Designing a minibinder against a ribosome-associated heat shock protein

The target was a Sphingomonadales ribosome-associated heat shock protein implicated in recycling the 50S subunit, or possibly one domain of it.

Target sequence: MRLDRLLVYLRLARTRSRACAFIEEGHIRLNGRHVRRAKEEIGIGDILVLPWGDGVRIIEILSLPDRRGPPGMARSHYRELDRSAQSAIAPNQTDD

Starting 65-residue binder: SPELRRRFEELLEEFKRRIEEQAPKRSPKVIRIAGDIYDAFKPLAWKPPSPRMIRQLERFIRMLQ

Predicted starting complex, target first:
């Protein structure tokens, strides 16, 4: 799915034009690399790291939305790893 | 807030050093995500940093222990 459309459908950008501008700044990271193309293909399991306000957001794609739905539906398509940074940075199999 | 800027820059350098130190000890996926976080913070350095930004970066550094 195109990154520009994904950002709009997840309510991470209000419009496609703003999504494109955000992507073209080159500060979005995808699986260890910069993303500059609005048409970059994003799939389930991809991890996006984005500058956001006064911090950083880490988003794992759980499913691909088919429309810009209500905020609750949009949030169901991704998991935010910032609050669960242990599972993203630390091994899932942390010692007991 | 020159104090917050100094603190933010110190933490960014510490985070980079921690990533490099942890690279042989951690899975490539964990290091890749940590590197992405580091690089996403760098464009924020031209903004006035906030206490929230500092706390978030401190948390990421601790997660790489």
């Amino acid at each position: 799915m195109r990154l520009d459309r994904l950002l709009v459908y997840l309510r991470l950008a209000r419009t496609r034009s703003r999504a494109c501008a955000f992507i073209e700044e080159g500060h979005i990271r995808l699986n260890g690399r910069h993303v500059r193309r609005a048409k970059e293909e994003i799939g389930i399991g991809d991890i996006l790291v984005l500058p956001w306000g006064d911090g950083v957001r880490i988003i794992e794609i759980l499913s691909l939305p088919d429309r810009r739905g209500p905020p609750g539906m949009a949030r169901s398509h991704y998991r935010e790893l910032d609050r669960s940074a242990q599972s993203a940075i630390a091994p899932n199999q942390t010692d007991d | 807030s020159p104090e917050l800027r100094r603190r933010f820059e110190e933490l960014l350098e510490e985070f980079k050093r921690r990533i490099e130190e942890q690279a042989p000890k951690r899975s490539p996926k964990v290091i890749r995500i940590a590197g992405d976080i580091y690089d996403a913070f760098k464009p924020l350095a031209w903004k006035p940093p906030s206490p929230r930004m500092i706390r978030q970066l401190e948390r990421f550094i601790r997660m790489l222990q």

All structures and mutation effects described here were predicted by computer, and none was measured.

The first candidate carried Arg32Phe, in the binder's second helix, where arginine lay against the target's loop residues Asn31 and Gly32. With this mutation, the modelled complex seemed more loosely bound than with the parent, the best design so far. Phenylalanine touched only target Gly32, suggesting that a rigid ring followed this loop less well than a flexible chain.

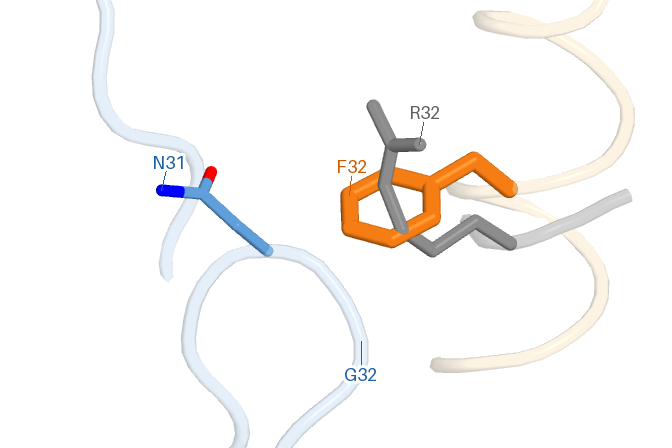
Arg32Phe beside target Asn31 and Gly32, with the old side chain gray, the new one orange and target residues blue. Dashes in these pictures mark polar contacts in a single prediction; some don't hold up in repeat predictions, and the text doesn't count them.

Pro43Val, later in the same helix, replaced a proline that rested on target His27. Predicted binding improved, and this candidate became the parent. Valine kept that contact and added target Pro51. A compact nonpolar side chain probably fitted well between the two rings, and removing proline may also have steadied the helix.

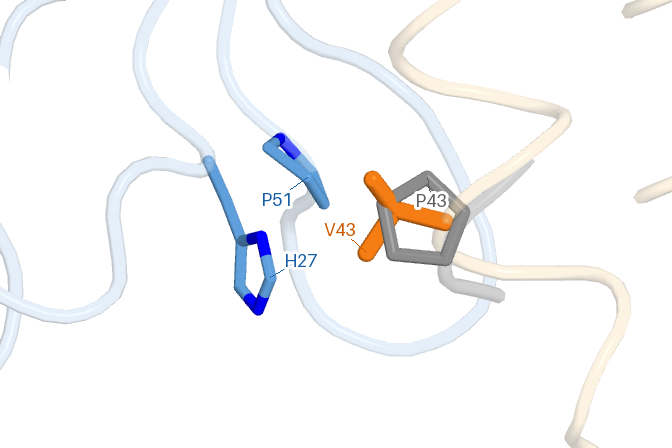
Pro43Val with target His27 and Pro51.

Ala40Arg lengthened a small second-helix residue that sat against target Pro51 and Val56. In a word, the prediction was worse. Arginine hydrogen-bonded to the backbone of target Gly26 and His27 and touched Arg29, Val49, Leu50 and Val56, but binder Val43 lost target His27. Despite its added contacts, the long side chain probably crowded a close fit.

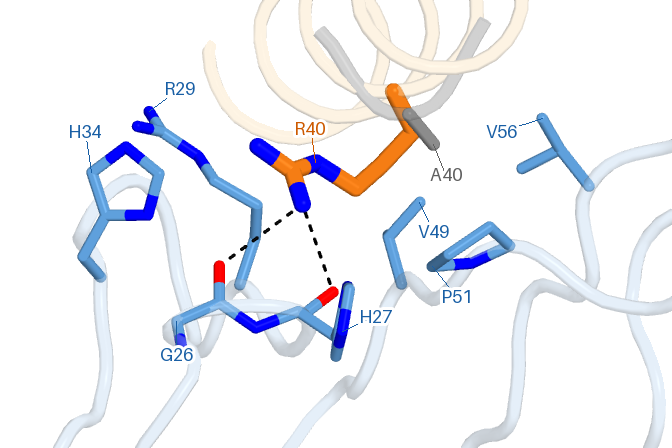
Ala40Arg among target Gly26, His27, Arg29, Val49, Pro51 and Val56.

Arg26Asp reversed the charge of a binder loop residue that only grazed target Pro91. The predicted outcome was no real change in binding, and the parent was retained. Aspartate made no lasting contact, while a salt bridge appeared elsewhere, between binder Arg59 and target Asp82. Position 26 seemed to contribute little.

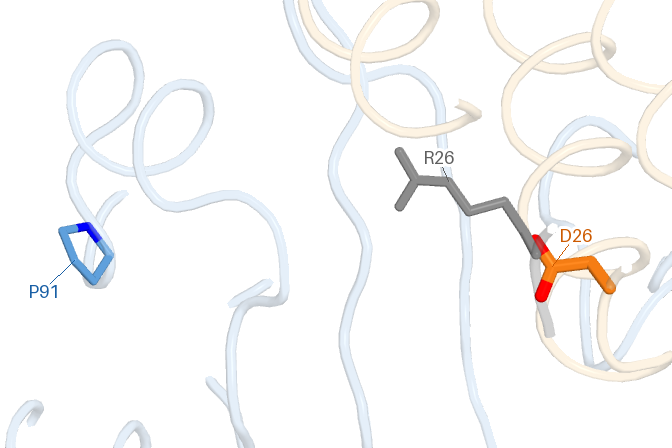
Arg26Asp near target Pro91.

The next candidate combined Arg32Lys/Leu44Tyr/Lys47Arg/Met63Leu. In the parent, Arg32 touched target Gly32, Leu44 in the second helix covered target Pro51 and Gly55, the loop residue Lys47 hydrogen-bonded to the backbone of target Gly53, and Met63 in the third helix met target Ile89. The set was predicted to render the binder less potent at binding. Lys32 shifted to target Asn31, and Tyr44 kept leucine's contacts while adding hydrogen bonds to the backbone of target Gly53 and Gly55. However, Arg47 and Leu63 made little or no contact. Those losses may have outweighed the gains, though no single mutation could be blamed.

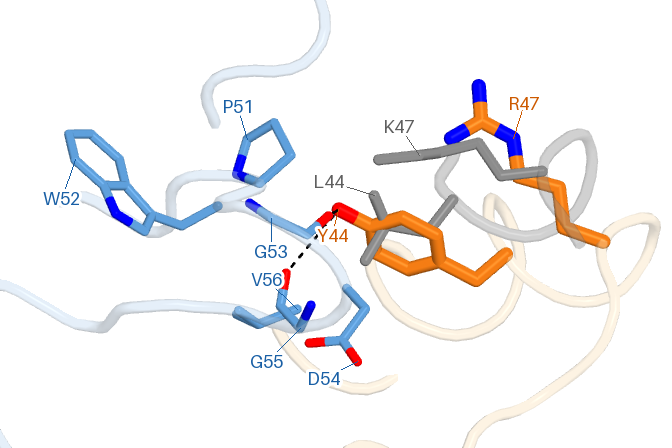
Leu44Tyr and Lys47Arg along the target stretch from Pro51 to Val56.

Val43His put a polar ring where valine contacted target His27 and Pro51. In the modelled complex, this candidate bound less favorably than the parent. Histidine kept both contacts and added a hydrogen bond to target His27. That bond perhaps failed to repay the cost of taking a larger, polar group out of water.

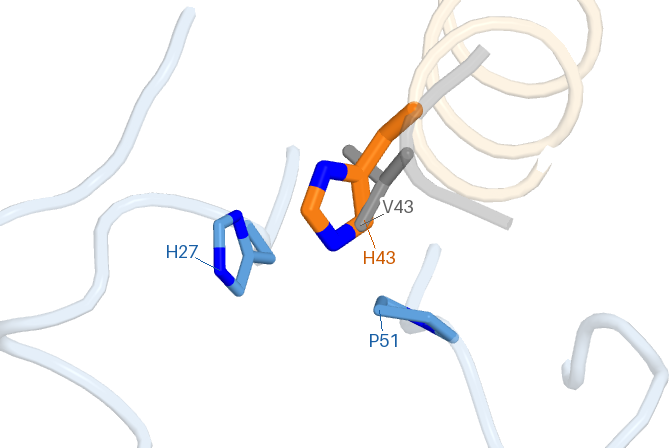
Val43His with target His27 and Pro51.

Phe41Trp enlarged a second-helix ring that leaned on target Val56. With this mutation, the predicted complex seemed less tightly bound. Tryptophan also reached target Gly55, and binder Lys47 gained a salt bridge to target Asp54. But binder Ser50 and Arg52 lost their hydrogen bond and salt bridge to that aspartate, and binder Gln56 lost its packing against target Val56. The extra bulk probably disturbed these neighbors.

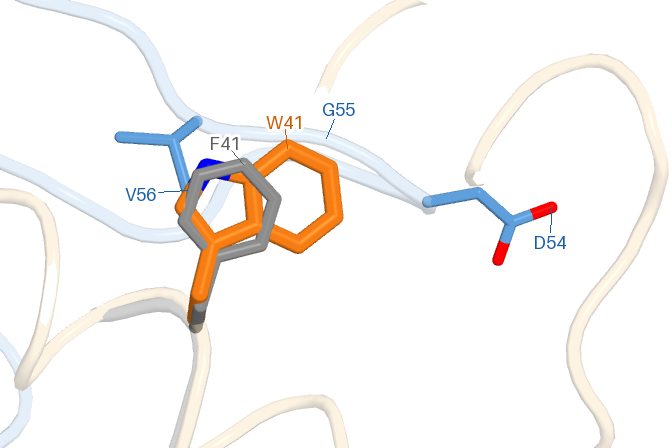
Phe41Trp beside target Asp54, Gly55 and Val56.

Ala40Trp placed the largest side chain where alanine faced target Pro51 and Val56. Predicted binding deteriorated sharply, and the binder could not be placed reliably on the target. As with arginine here, a lack of room was the likely cause.

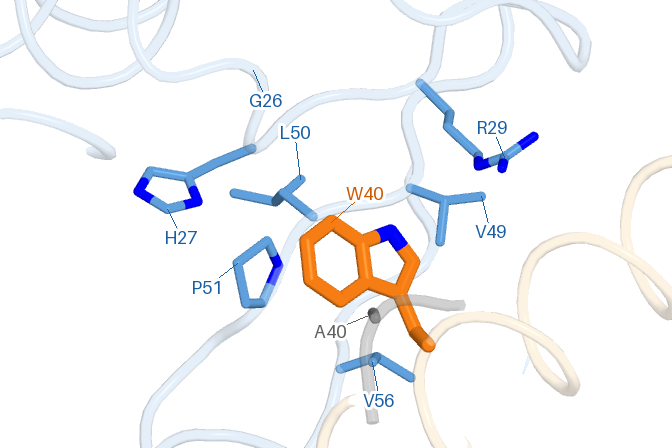
Ala40Trp among target His27, Arg29, Val49, Pro51 and Val56.

Asp36Ala/Lys47His/Arg52Tyr/Met53Glu changed four contacting residues. Asp36, in the second helix, formed a salt bridge with target Arg29, hydrogen-bonded to the backbone of target Gly32 and touched target Val49. Lys47 bonded to the backbone of target Gly53. In the third helix, Arg52 and Met53 both lay against target Asp54, the arginine forming a salt bridge. Put briefly, the prediction was far worse, with no trustworthy arrangement of the complex. Removing two salt-bridge partners and putting a negative charge near target Asp54 could each have hurt, but their effects could not be separated.

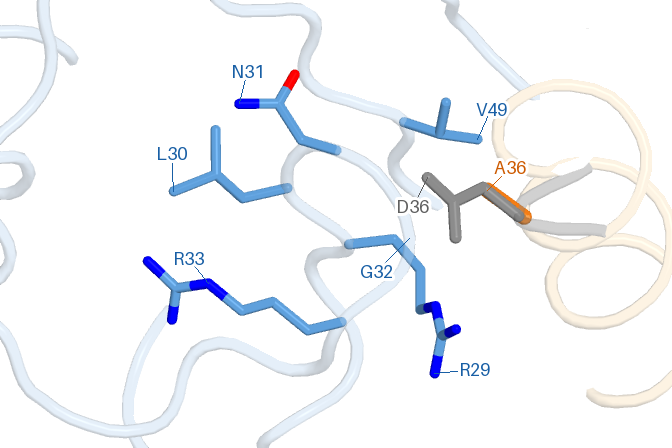
Asp36Ala, laid onto the parent's pose, near target Arg29, Gly32 and Val49.

Leu44Asn swapped the leucine covering target Pro51 and Gly55 for a polar residue of similar size. The computed outcome was a large loss of binding. Asparagine only brushed target Pro51, Trp52 and Gly55. A proline ring and the bare backbone of glycine probably needed nonpolar cover that an amide could not supply.

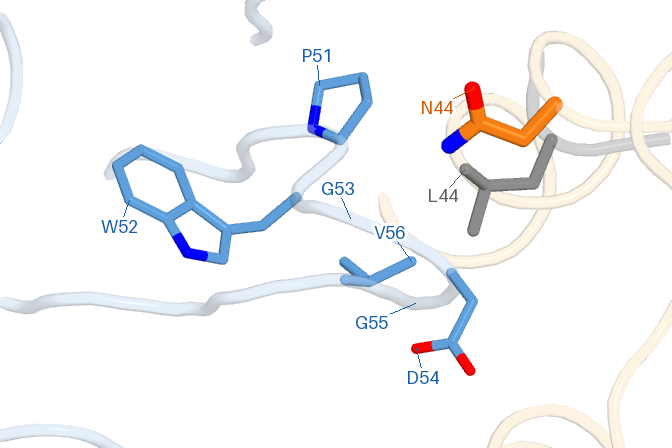
Leu44Asn along the target stretch from Pro51 to Val56.

Val30Trp enlarged a second-helix residue that was only lightly in touch with target Ile89. The model suggested that it would make the binder less potent at binding. Yet tryptophan packed against target Ile89 and hydrogen-bonded to its backbone, so the contacts did not explain the result.

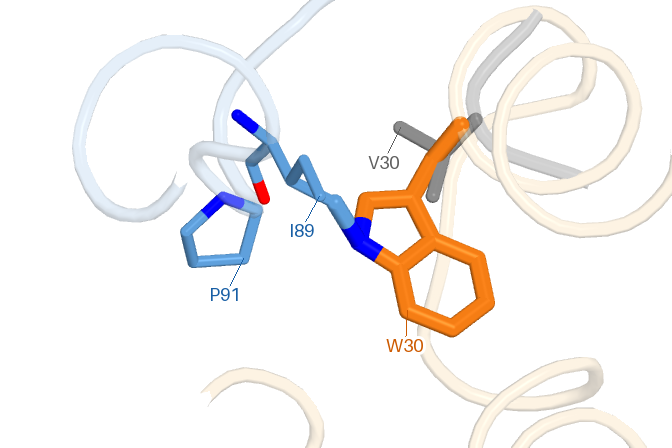
Val30Trp near target Ile89 and Pro91.

Met53Tyr replaced the flexible methionine lying against target Asp54. In the predicted complex, this candidate bound far less favorably than the parent. Tyrosine still met that aspartate, but binder Leu44 lost target Pro51. The stiff ring may have shifted the binder enough to spoil nearby nonpolar packing.

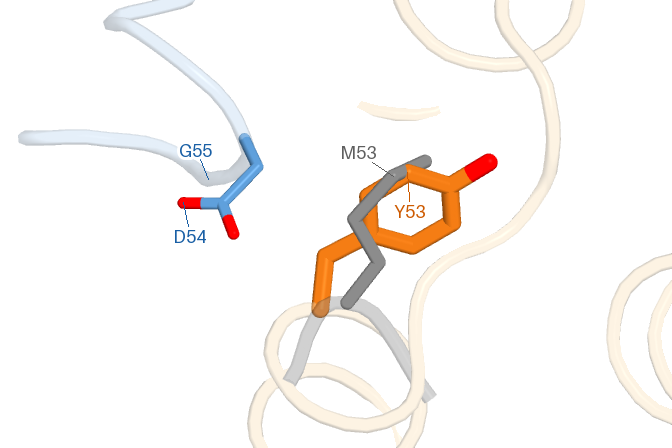
Met53Tyr beside target Asp54 and Gly55.

Ala40Glu introduced a negative charge at the alanine next to target Pro51 and Val56. With it, the modelled complex seemed much more loosely bound. Glutamate formed a salt bridge with target Arg29 and touched target Val49 and Val56, while binder Lys29 picked up target Ile47. However, binder Val43 lost target His27 and binder Leu44 lost target Pro51. Positive, aromatic and negative replacements had now all fared worse than alanine, pointing to size as the shared problem.

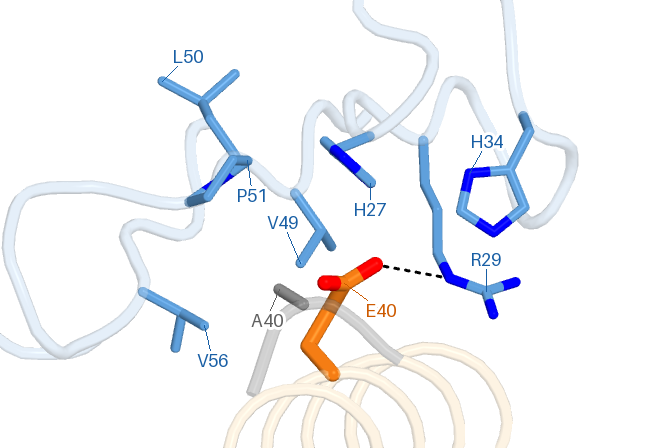
Ala40Glu among target His27, Arg29, Val49, Pro51 and Val56.

Another candidate carried Arg26Tyr/Asp36Pro/Leu44Val/Ser50Gly. Arg26 skimmed target Pro91, Asp36 held target Arg29 and Gly32, Leu44 covered target Pro51 and Gly55, and the loop residue Ser50 hydrogen-bonded to target Asp54. Predicted binding fell steeply, and no dependable binding position emerged. Proline could have distorted the helix as well as removing a salt bridge, valine shortened a nonpolar contact, and glycine lacked serine's hydroxyl. Any of these might have contributed.

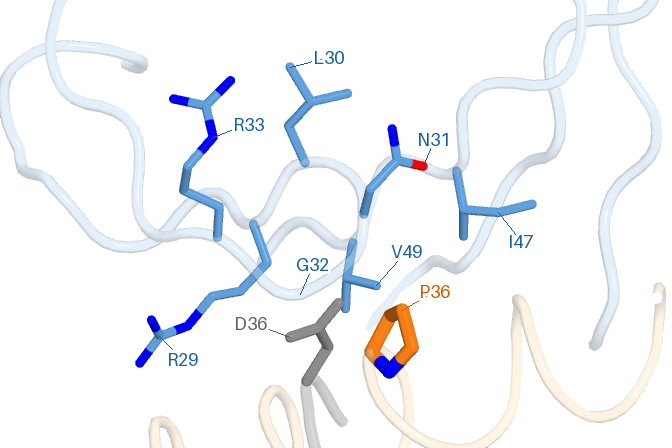
Asp36Pro near target Arg29, Asn31, Gly32 and Val49.

Gln56Leu altered a third-helix glutamine that packed against target Val56 and hydrogen-bonded to its backbone. The prediction could be summed up as much worse. Leucine touched target Gly55 instead, binder Arg52 lost its salt bridge to target Asp54, and binder Met63 left target Ile89. Backbone at a strand edge offers hydrogen bonds that leucine's side chain cannot make, so the amide had probably helped position this helix.

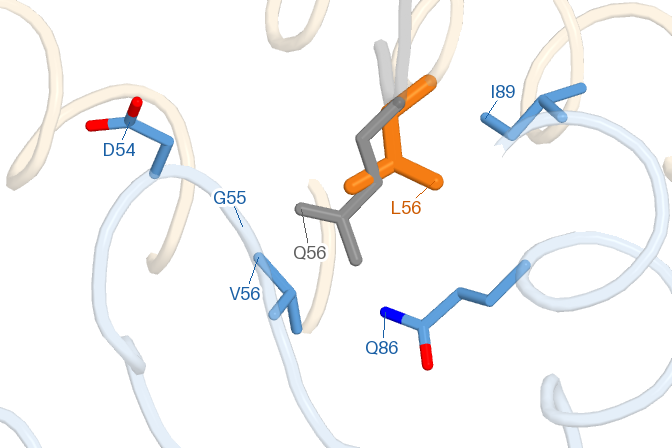
Gln56Leu with target Asp54, Gly55, Val56 and Ile89.

Asp39Tyr replaced a second-helix aspartate that touched target Arg29 and formed a salt bridge with it. The predicted outcome was a gain in binding, and this candidate became the parent. Tyrosine lay against the same arginine without a salt bridge. An aromatic ring can pack favorably on arginine's flat, charged end, and binder Asp36 was still available to supply a negative charge.

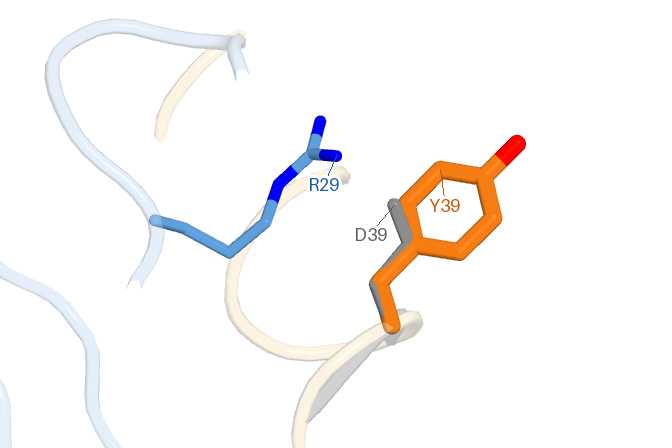
Asp39Tyr beside target Arg29.

Val43Tyr/Leu44Arg/Met53Arg/Phe60Asn exchanged four nonpolar residues. Val43 met target His27 and Pro51, Leu44 met target Pro51 and Gly55, Met53 met target Asp54, and Phe60 in the third helix met target Ile58 and Asp82. Together, the mutations were expected to leave the binder far less potent at binding, and its placement became uncertain. Trading so much fitted nonpolar surface for polar or bulkier groups was a plausible cause, although individual effects remained unknown.

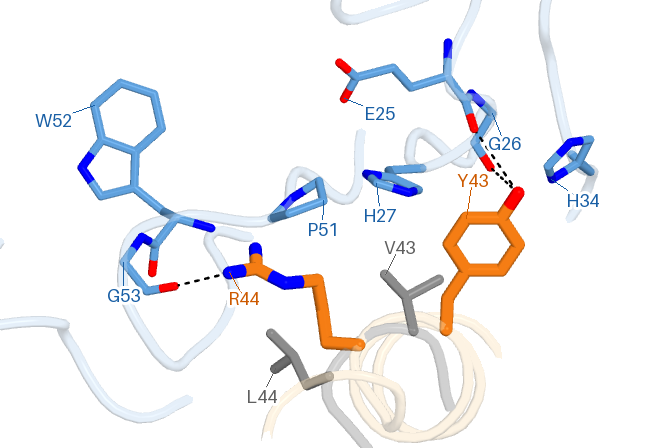
Leu44Arg and Val43Tyr near target His27, Pro51, Trp52 and Gly53.

Glu9Asp/Arg32Met/Ser50Thr/Arg55Ala came next. Glu9 in the first helix and Arg55 in the third had no lasting target contact, Arg32 lay against target Asn31 and Gly32, and Ser50 hydrogen-bonded to target Asp54. In the modelled complex, this candidate bound more favorably, and it became the parent. Met32 preserved both loop contacts, and Thr50 kept the hydrogen bond while also packing against target Asp54. Asp9 and Ala55 stayed clear of the target, and binder Ile33 lost target Ile47. Threonine's extra methyl or the removal of positive charge facing an arginine-rich target may have helped, but no mutation could be credited alone.

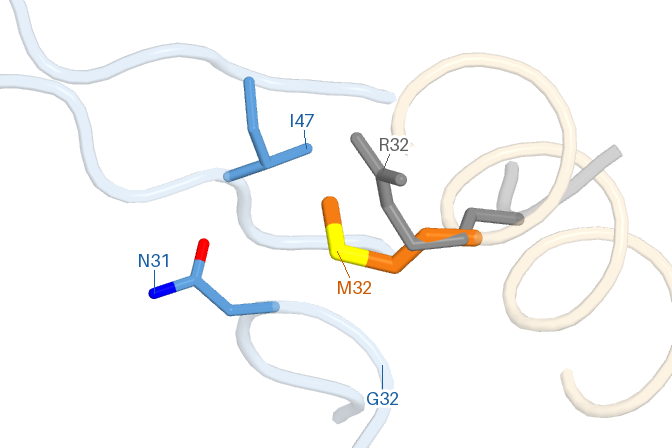
Arg32Met near target Asn31, Gly32 and Ile47.

Tyr39Gly removed the ring resting on target Arg29. With this mutation, the computed complex seemed more loosely bound, and the parent was retained. Glycine scarcely reached that arginine, and binder Arg59 lost its salt bridge to target Asp82. This supported a packing role for tyrosine, although glycine may also have weakened the helix.

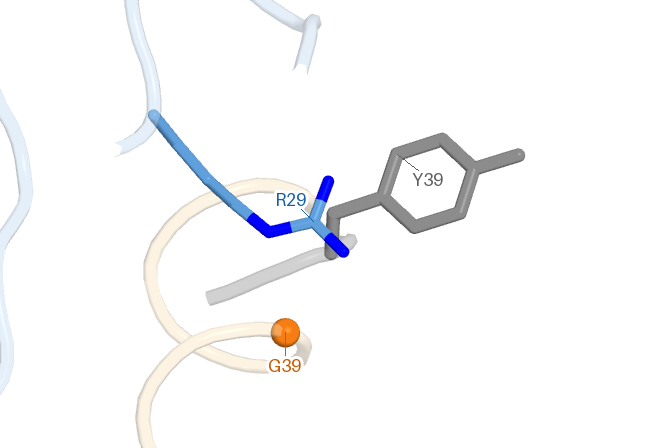
Tyr39Gly beside target Arg29.

The best design overall carried Glu9Asp/Arg32Met/Asp39Tyr/Pro43Val/Ser50Thr/Arg55Ala. It was predicted to bind far better than the starting design, with a confidently modelled interface.

Final sequence: SPELRRRFDELLEEFKRRIEEQAPKRSPKVIMIAGDIYYAFKVLAWKPPTPRMIAQLERFIRMLQ

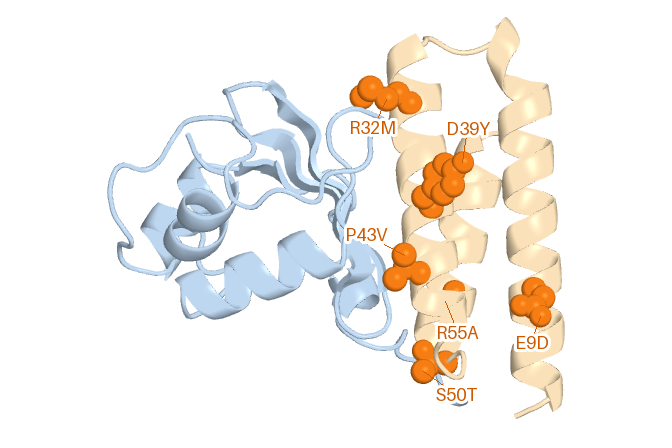
The final complex, with the target pale blue, the binder pale orange and side chains that differ from the start as orange spheres.

Taken together, the predictions favored a closely fitted nonpolar center on the binder's second helix. That meant a small alanine at 40 and phenylalanine at 41 against target Val56, a compact valine at 43 between target His27 and Pro51, and leucine at 44 over target Pro51 and Gly55. Binder Ile37 and Phe60 extended this surface onto target Ile58, though neither was tested alone.

Around that center, the predictions favored an aromatic residue at 39 against target Arg29, and an amide at 56 to bond to the backbone of target Val56. Target Asp54 was met by a hydroxyl at binder position 50, arginine at 52 and a flexible methionine at 53. The best design also had Asp36 paired with target Arg29, Arg59 paired with target Asp82, and a flexible chain at 32 along target Asn31 and Gly32. Of these, Asp36, Ser50 and Arg52 had been changed only in combination, so their separate importance was less certain.

The predictions disfavored larger side chains at 40, bulkier rings at 30, 32, 41 and 53, polar replacements at 43 and 44, glycine at 39, and loss of the amide at 56. A new hydrogen bond or salt bridge was no guarantee of better predicted binding, particularly when it came at the expense of packing against target His27 and Pro51.